# Binder variants against a tail assembly chaperone

Target, tail assembly chaperone: MATTVYTTEEIQLQDDSKVTLRPLTIKGLRKFMTVMEGFAKAENDEEGFEVLLTAAALCVSKQRPDFYDAEAGKATEAFEDAADMPTIYKILDVCGGVKLNDPNLLAMAAEALGKN

Starting minibinder: ELLLAITMLVILKQLGIKVHQIVKENPDKEETGKLVDSFMGLVRKLSKYLKKNMGVTEKEVKKLIMKAIKEAEANQ

Here is the predicted structure of the unmutated complex.
């Protein structure tokens, strides 16, 4: 029999530590969206990636305060060293509901833009 | 560029679906109103970028988000 409708996931980081992923609270999601506003300032793909990195670090910052610098609004070097790209995408998916590792991403966006 | 615009649109669609679900589940909470305000702020800011760089208006972005929400509900 099912006991809950939501799941949590445990992942192992590059430093062999583990974090538990679960959907953000409403307050957490608001902060997540504030970080995502940084996309409006990104001038290239690398700066866009920095936004995603920051958002992922925020998601796990309660468990690992050493991963997120709230004063700077940025992921720390410790997070950058501990997380690879699959881990970052998984964090964004489970915690923020944003799935960016979909192989059809280009097709989805082209359809959204009305392609012409 | 194009990759940034694609990423923004995907993020807006998926967050729109998530916010909509939370609003449905928590309709009378003050925090829910603040969540919607935060999401609409994100829509505004990213839509400025999309209009300037891709010619996509805020109205078009909102229409896309609403379409995504409706499709997600139809698949339940």
């Amino acid at each position: 029999m099912a006991t809950t409708v939501y799941t949590t996931e445990e992942i192992q980081l590059q430093d062999d530590s583990k974090v538990t992923l679960r959907p953000l609270t409403i307050k957490g999601l608001r902060k997540f969206m504030t970080v995502m506003e940084g996309f409006a300032k990104a001038e290239n793909d690398e700066e866009g990636f920095e936004v995603l990195l920051t958002a992922a670090a925020l998601c796990v910052s309660k468990q690992r305060p050493d991963f997120y610098d709230a004063e700077a609004g940025k992921a720390t070097e410790a997070f950058e060293d501990a997380a690879d790209m699959p881990t970052i995408y998984k964090i964004l998916d489970v915690c923020g509901g944003v799935k960016l590792n979909d192989p059809n991403l280009l097709a989805m966006a082209a359809e959204a833009l009305g392609k012409n | 560029e194009l990759l940034l615009a694609i990423t923004m649109l995907v993020i807006l669609k998926q967050l729109g679906i998530k916010v909509h679900q939370i609003v449905k589940e928590n309709p009378d909470k003050e925090e829910t109103g603040k969540l919607v305000d935060s999401f609409m702020g994100l829509v505004r800011k990213l839509s400025k970028y999309l209009k300037k760089n891709m010619g996509v208006t805020e109205k078009e972005v909102k229409k896309l988000i609403m379409k995504a929400i409706k499709e997600a509900e139809a698949n339940q």

Nothing was measured; all structures and effects on binding were computed.

## The central helical face

Round 1 combined L15S in binder helix 1 with L42I in helix 2, and predicted affinity decreased sharply. Leu15 had packed against target Phe32, Met33 and Val98, and Leu42 against target Met33, Met36 and Glu37. The variant could not be placed reliably. Serine probably suited this nonpolar patch poorly, although neither change was tested alone.

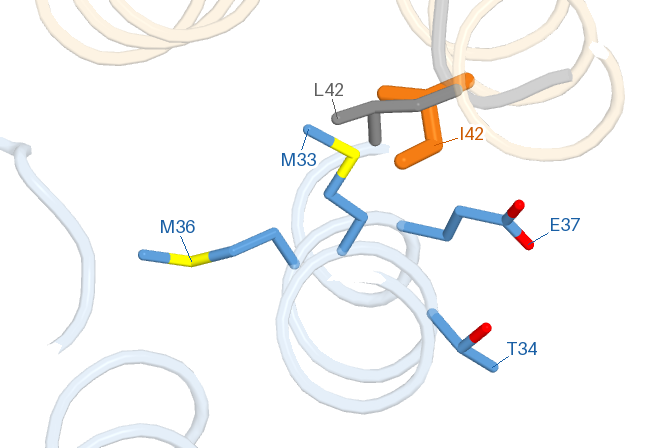
L42I is shown near target Met33, Met36 and Glu37, with the old side chain gray, the new one orange and target residues blue. Each close-up shows one of several predicted models, with close polar atoms joined by dashes; only those that persist from model to model count as bonds in the text.

In round 2, K18I with L35F was far inferior by the score to the starting design. Ile18 exchanged target Leu29 and Gly96 for Gly97. Phe35 kept leucine's contacts with target Ile26, Leu29 and Met33 and added Arg30, which lost its backbone hydrogen bond with binder Lys34. The larger ring may have crowded its neighbours.

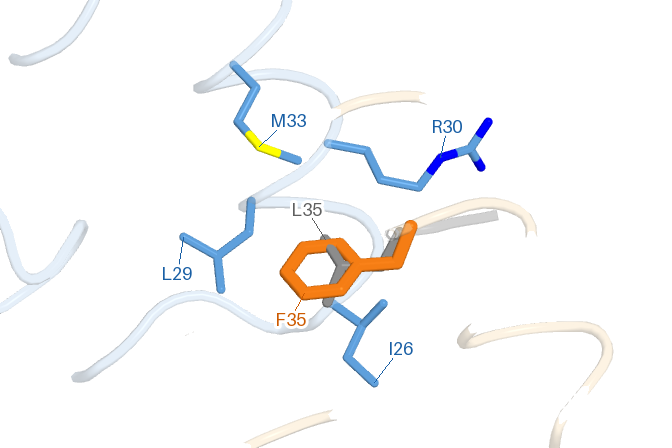
L35F is shown with target Ile26, Leu29, Arg30 and Met33.

Round 3 placed L35K and F39P in helix 2, and predicted affinity decreased greatly. Both original residues had touched target Met33, and no dependable binding arrangement emerged without them. A buried charge, a helix-distorting proline or both could have been responsible.

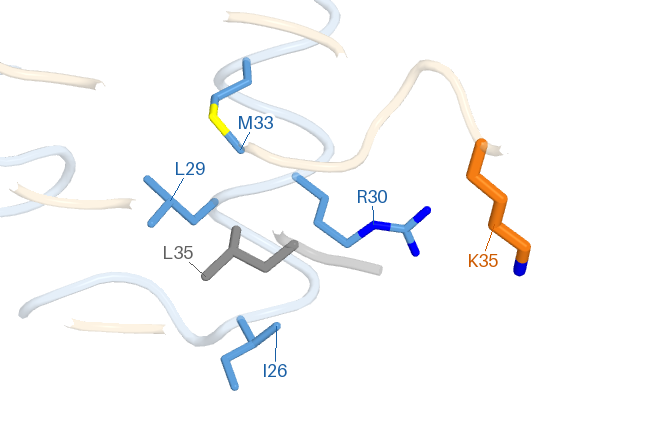
L35K is overlaid on the earlier pose beside target Ile26, Leu29, Arg30 and Met33.

## Target Glu37 and the C-terminal region

With I6V and G41R in round 4, predicted affinity increased, and the variant became the running best. In helix 1, Val6 retained target Leu106 and Ala109 while trading Leu105 for Ala110. In helix 2, Gly41 had scarcely reached target Glu37, whereas Arg41 lay against it and formed a salt bridge. That charge pairing was a plausible contributor, though its effect was not isolated.

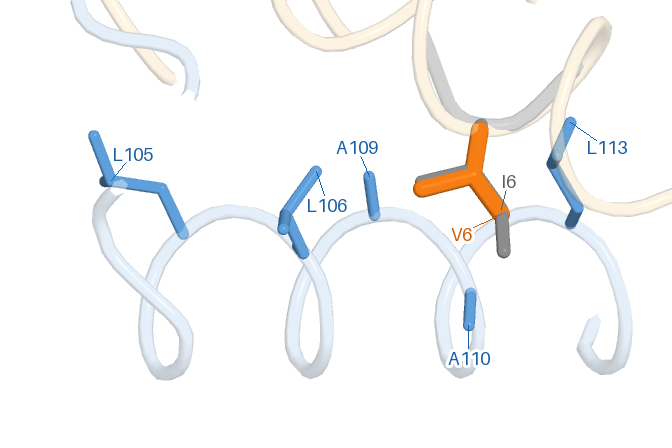
I6V is shown with target Leu105, Leu106, Ala109 and Ala110.

Round 5 added K13M and Q14S in helix 1; the pair was superior by the score and was carried forward. Lys13 had lacked a stable partner, but Met13 settled against target Leu105, Met108 and Ala109, a surface suited to a flexible nonpolar chain. Ser14 preserved glutamine's contact with target Val98 and its hydrogen bond to the Lys99 backbone. Binder Leu64 and Lys67 also gained contact with target Met108, so the benefit may have been distributed.

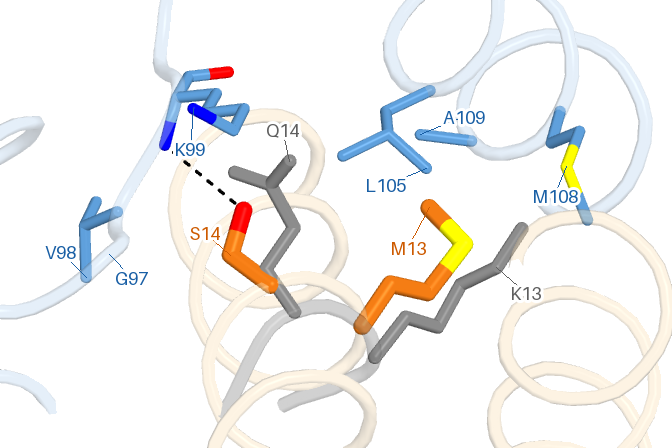
K13M and Q14S are shown with target Val98, Lys99, Leu105, Met108 and Ala109.

M54A and V56I, in round 6, left predicted affinity about level and were not kept. Ala54, in helix 2, gave up methionine's packing against target Leu113 and a backbone hydrogen bond to Asn116. Binder loop position 56 only grazed the target with either side chain. This edge apparently contributed little.

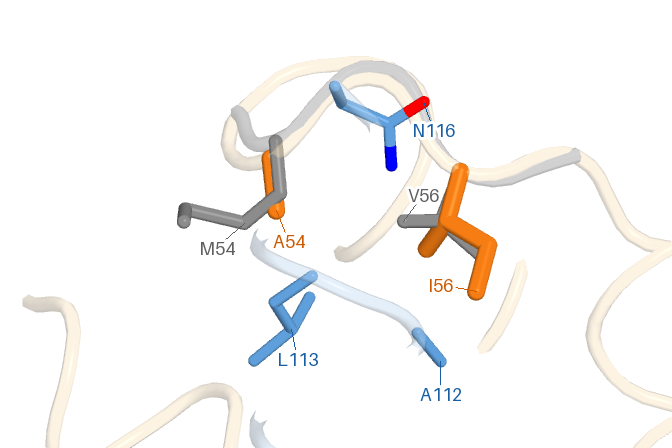
M54A and V56I are shown with target Ala112, Leu113 and Asn116.

## Around target Ile26, Leu29 and Arg30

Round 7 paired E31N with L35R, a combination far inferior by the score to the running best. Asn31 lost glutamate's contact with target Ile26, and Arg35 lay against target Ile26 and Arg30, leaving Leu29 and Met33. Binder Leu15 and Ile22 also lost packing. A positive charge probably fitted badly in a nonpolar site bordered by another arginine.

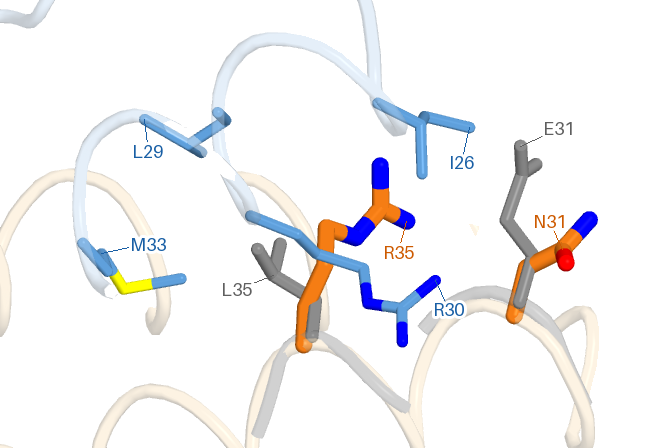
E31N and L35R are shown with target Ile26, Leu29, Arg30 and Met33.

When round 8 combined L35R with V19N, predicted affinity decreased steeply. Asn19 lost valine's marginal contact with target Met33, and Arg35 merely brushed target Leu29, Arg30 and Met33. Binder Ile22 again parted from target Ile26. Two large losses sharing L35R implicated that change, although it never appeared alone.

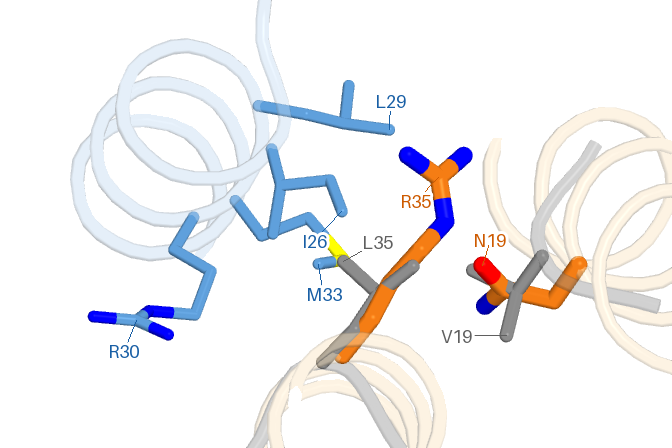
V19N and L35R are shown with target Ile26, Leu29, Arg30 and Met33.

Round 9, S38D with V56I, was comparable by the score, and the running best stood. In helix 2, Asp38 replaced serine's hydrogen bond to target Arg30 with a salt bridge. However, binder Lys34 lost its backbone hydrogen bond to that arginine and sat near its like charge, perhaps cancelling any gain. Binder Ile56 remained peripheral.

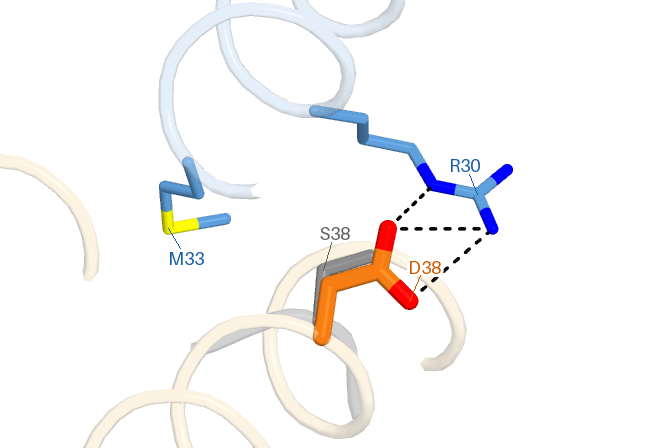
S38D is shown with target Arg30 and Met33.

Round 10 introduced A5S and K18R in helix 1; predicted affinity held steady, and neither was retained. Ser5 touched target Leu113 as alanine had. Arg18 only skimmed target Pro23, Leu24, Leu29 and Gly96, suggesting that lysine's closer contact with Leu29 was dispensable.

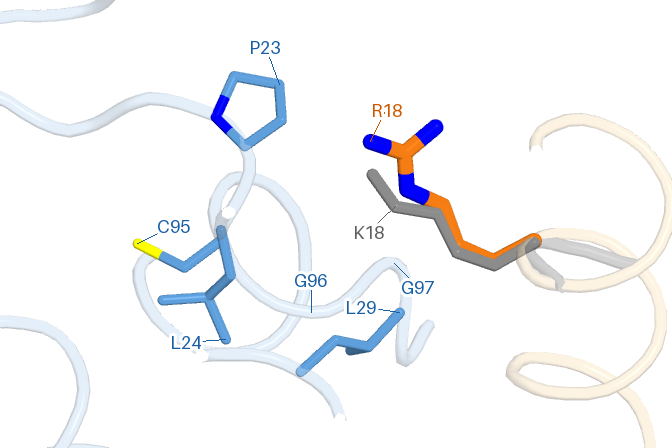
K18R is shown with target Pro23, Leu24, Leu29 and Gly96.

In round 11, K18Y and M54S roughly tied with the running best by the score and were set aside. Tyr18 kept target Leu29 and extended to Gly96 and Gly97. Meanwhile, Ser54 largely withdrew from target Leu113, and binder Leu15 lost target Phe32. These shifts may have balanced, or each may have mattered little.

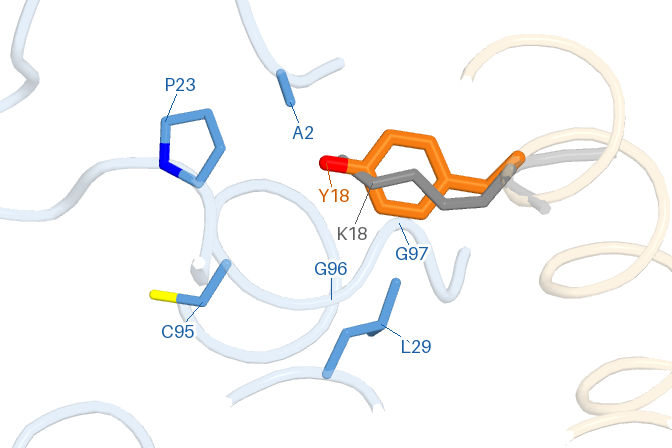
K18Y is shown with target Leu29, Gly96 and Gly97.

## The target loop at Val98 and Lys99

S14M and L46E decreased predicted affinity in round 12. Met14 packed against target Val98, Lys99 and Leu105 but lacked serine's hydrogen bond. In helix 2, Leu46 had rested on target Phe39 and Ala40, whereas Glu46 made only glancing contact with target Met36 and Phe39. Either the missing bond or a carboxylate facing nonpolar residues could have explained the decline.

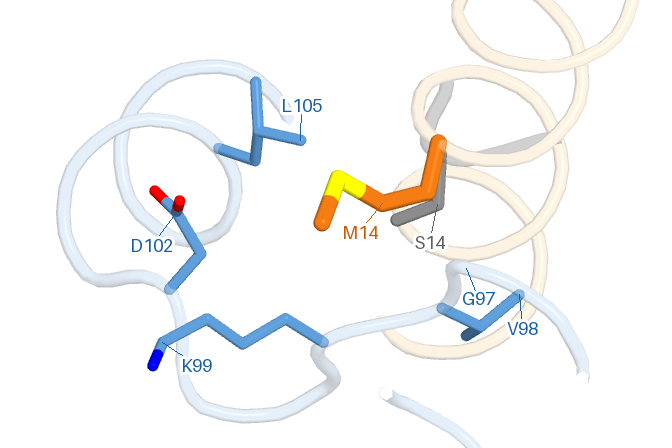
S14M is shown with target Val98, Lys99 and Leu105.

Round 13 combined S14V with M54Q and was inferior by the score. Val14 contacted target Val98 and Leu105 without bonding to the Lys99 backbone. Gln54 kept target Leu113 but lost the bond to Asn116. Because other variants shed that Asn116 bond without evident cost, the missing serine hydroxyl was the likelier cause.

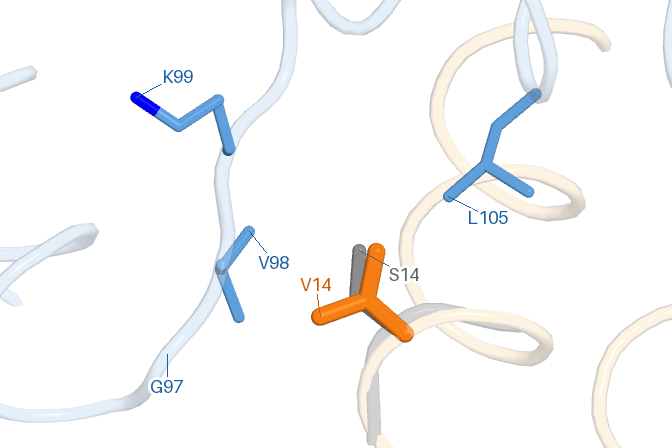
S14V is shown with target Val98, Lys99 and Leu105.

## Target Leu113 and the charged flank

After K34L and M54R in round 14, predicted affinity was essentially unchanged, and the running best remained. Leu34 preserved both the packing and the backbone hydrogen bond with target Arg30, so neither appeared to require lysine. Arg54 still lay against target Leu113, plausibly through the nonpolar part of its side chain.

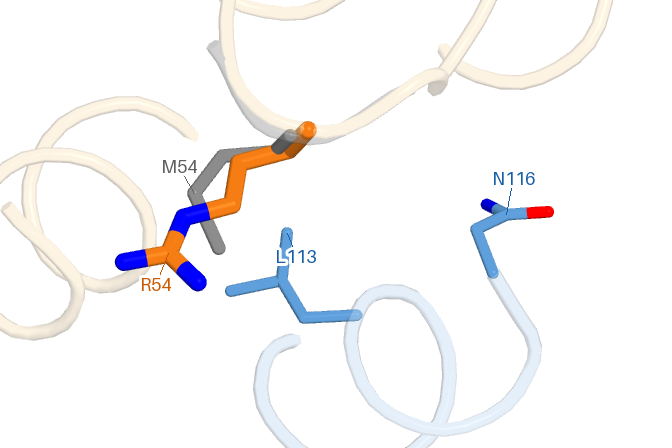
M54R is shown with target Leu113 and Asn116.

Round 15 brought M8I and L9Y to helix 1; the pair was about equal by the score and was not adopted. Ile8 met target Phe39 as methionine had. Tyr9 kept target Ala109 and Leu113 and added Ala112, but the broader contact brought no evident benefit.

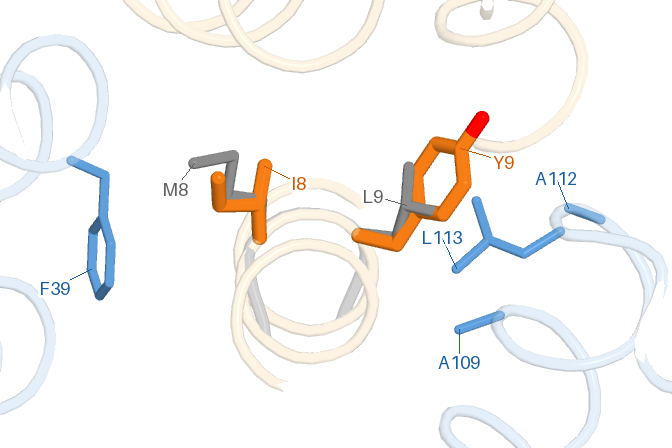
M8I and L9Y are shown with target Phe39, Ala109, Ala112 and Leu113.

In round 16, V6A with K45R made no appreciable difference to predicted affinity and was not kept. The smaller Ala6 loosened the contact that valine made with target Leu113 in the running best. Arg45, in helix 2, maintained lysine's packing and salt bridge with target Glu37, consistent with either positive side chain serving there.

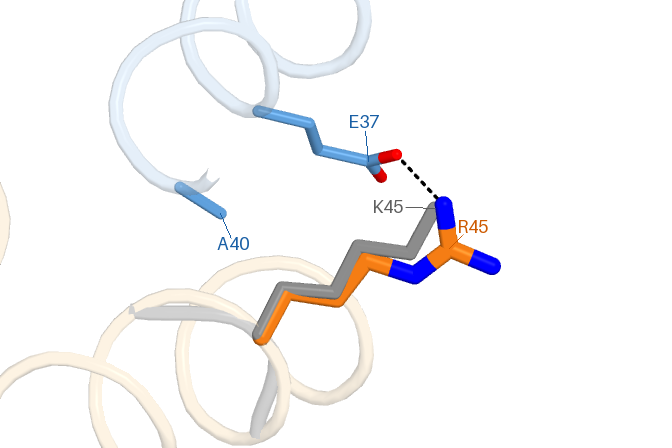
K45R is shown with target Glu37 and Ala40.

## The whole interface

The best design overall came from round 5. It carried I6V, K13M, Q14S and G41R and was far superior to the start by the score.

Its sequence: ELLLAVTMLVILMSLGIKVHQIVKENPDKEETGKLVDSFMRLVRKLSKYLKKNMGVTEKEVKKLIMKAIKEAEANQ

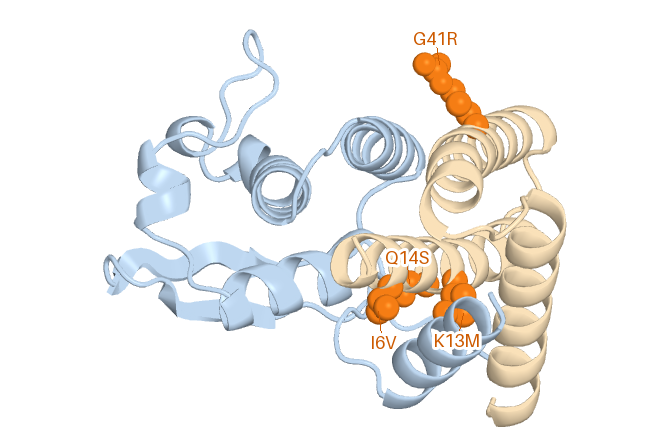
The final complex is shown with the target pale blue, the binder pale orange and side chains differing from the start as orange spheres.

Because changes came in pairs, preferences at single positions remained inferences. The predictions favored a nonpolar binder core, most clearly Leu35 against target Ile26, Leu29 and Met33, and more tentatively leucines at binder positions 15, 42 and 46. Around it, they favored a nonpolar residue at 13 facing target Leu105 and Met108, a hydrogen-bonding side chain at 14 for the target Lys99 backbone, and positive charges at 41 and 45 beside target Glu37.

Binder positions 5, 6, 8, 9, 18, 34, 38, 54 and 56 tolerated some variation. The predictions argued against charge or aromatic bulk at 35, polar replacements for core leucines, proline within helix 2, and trading the hydrogen bond at 14 for extra packing.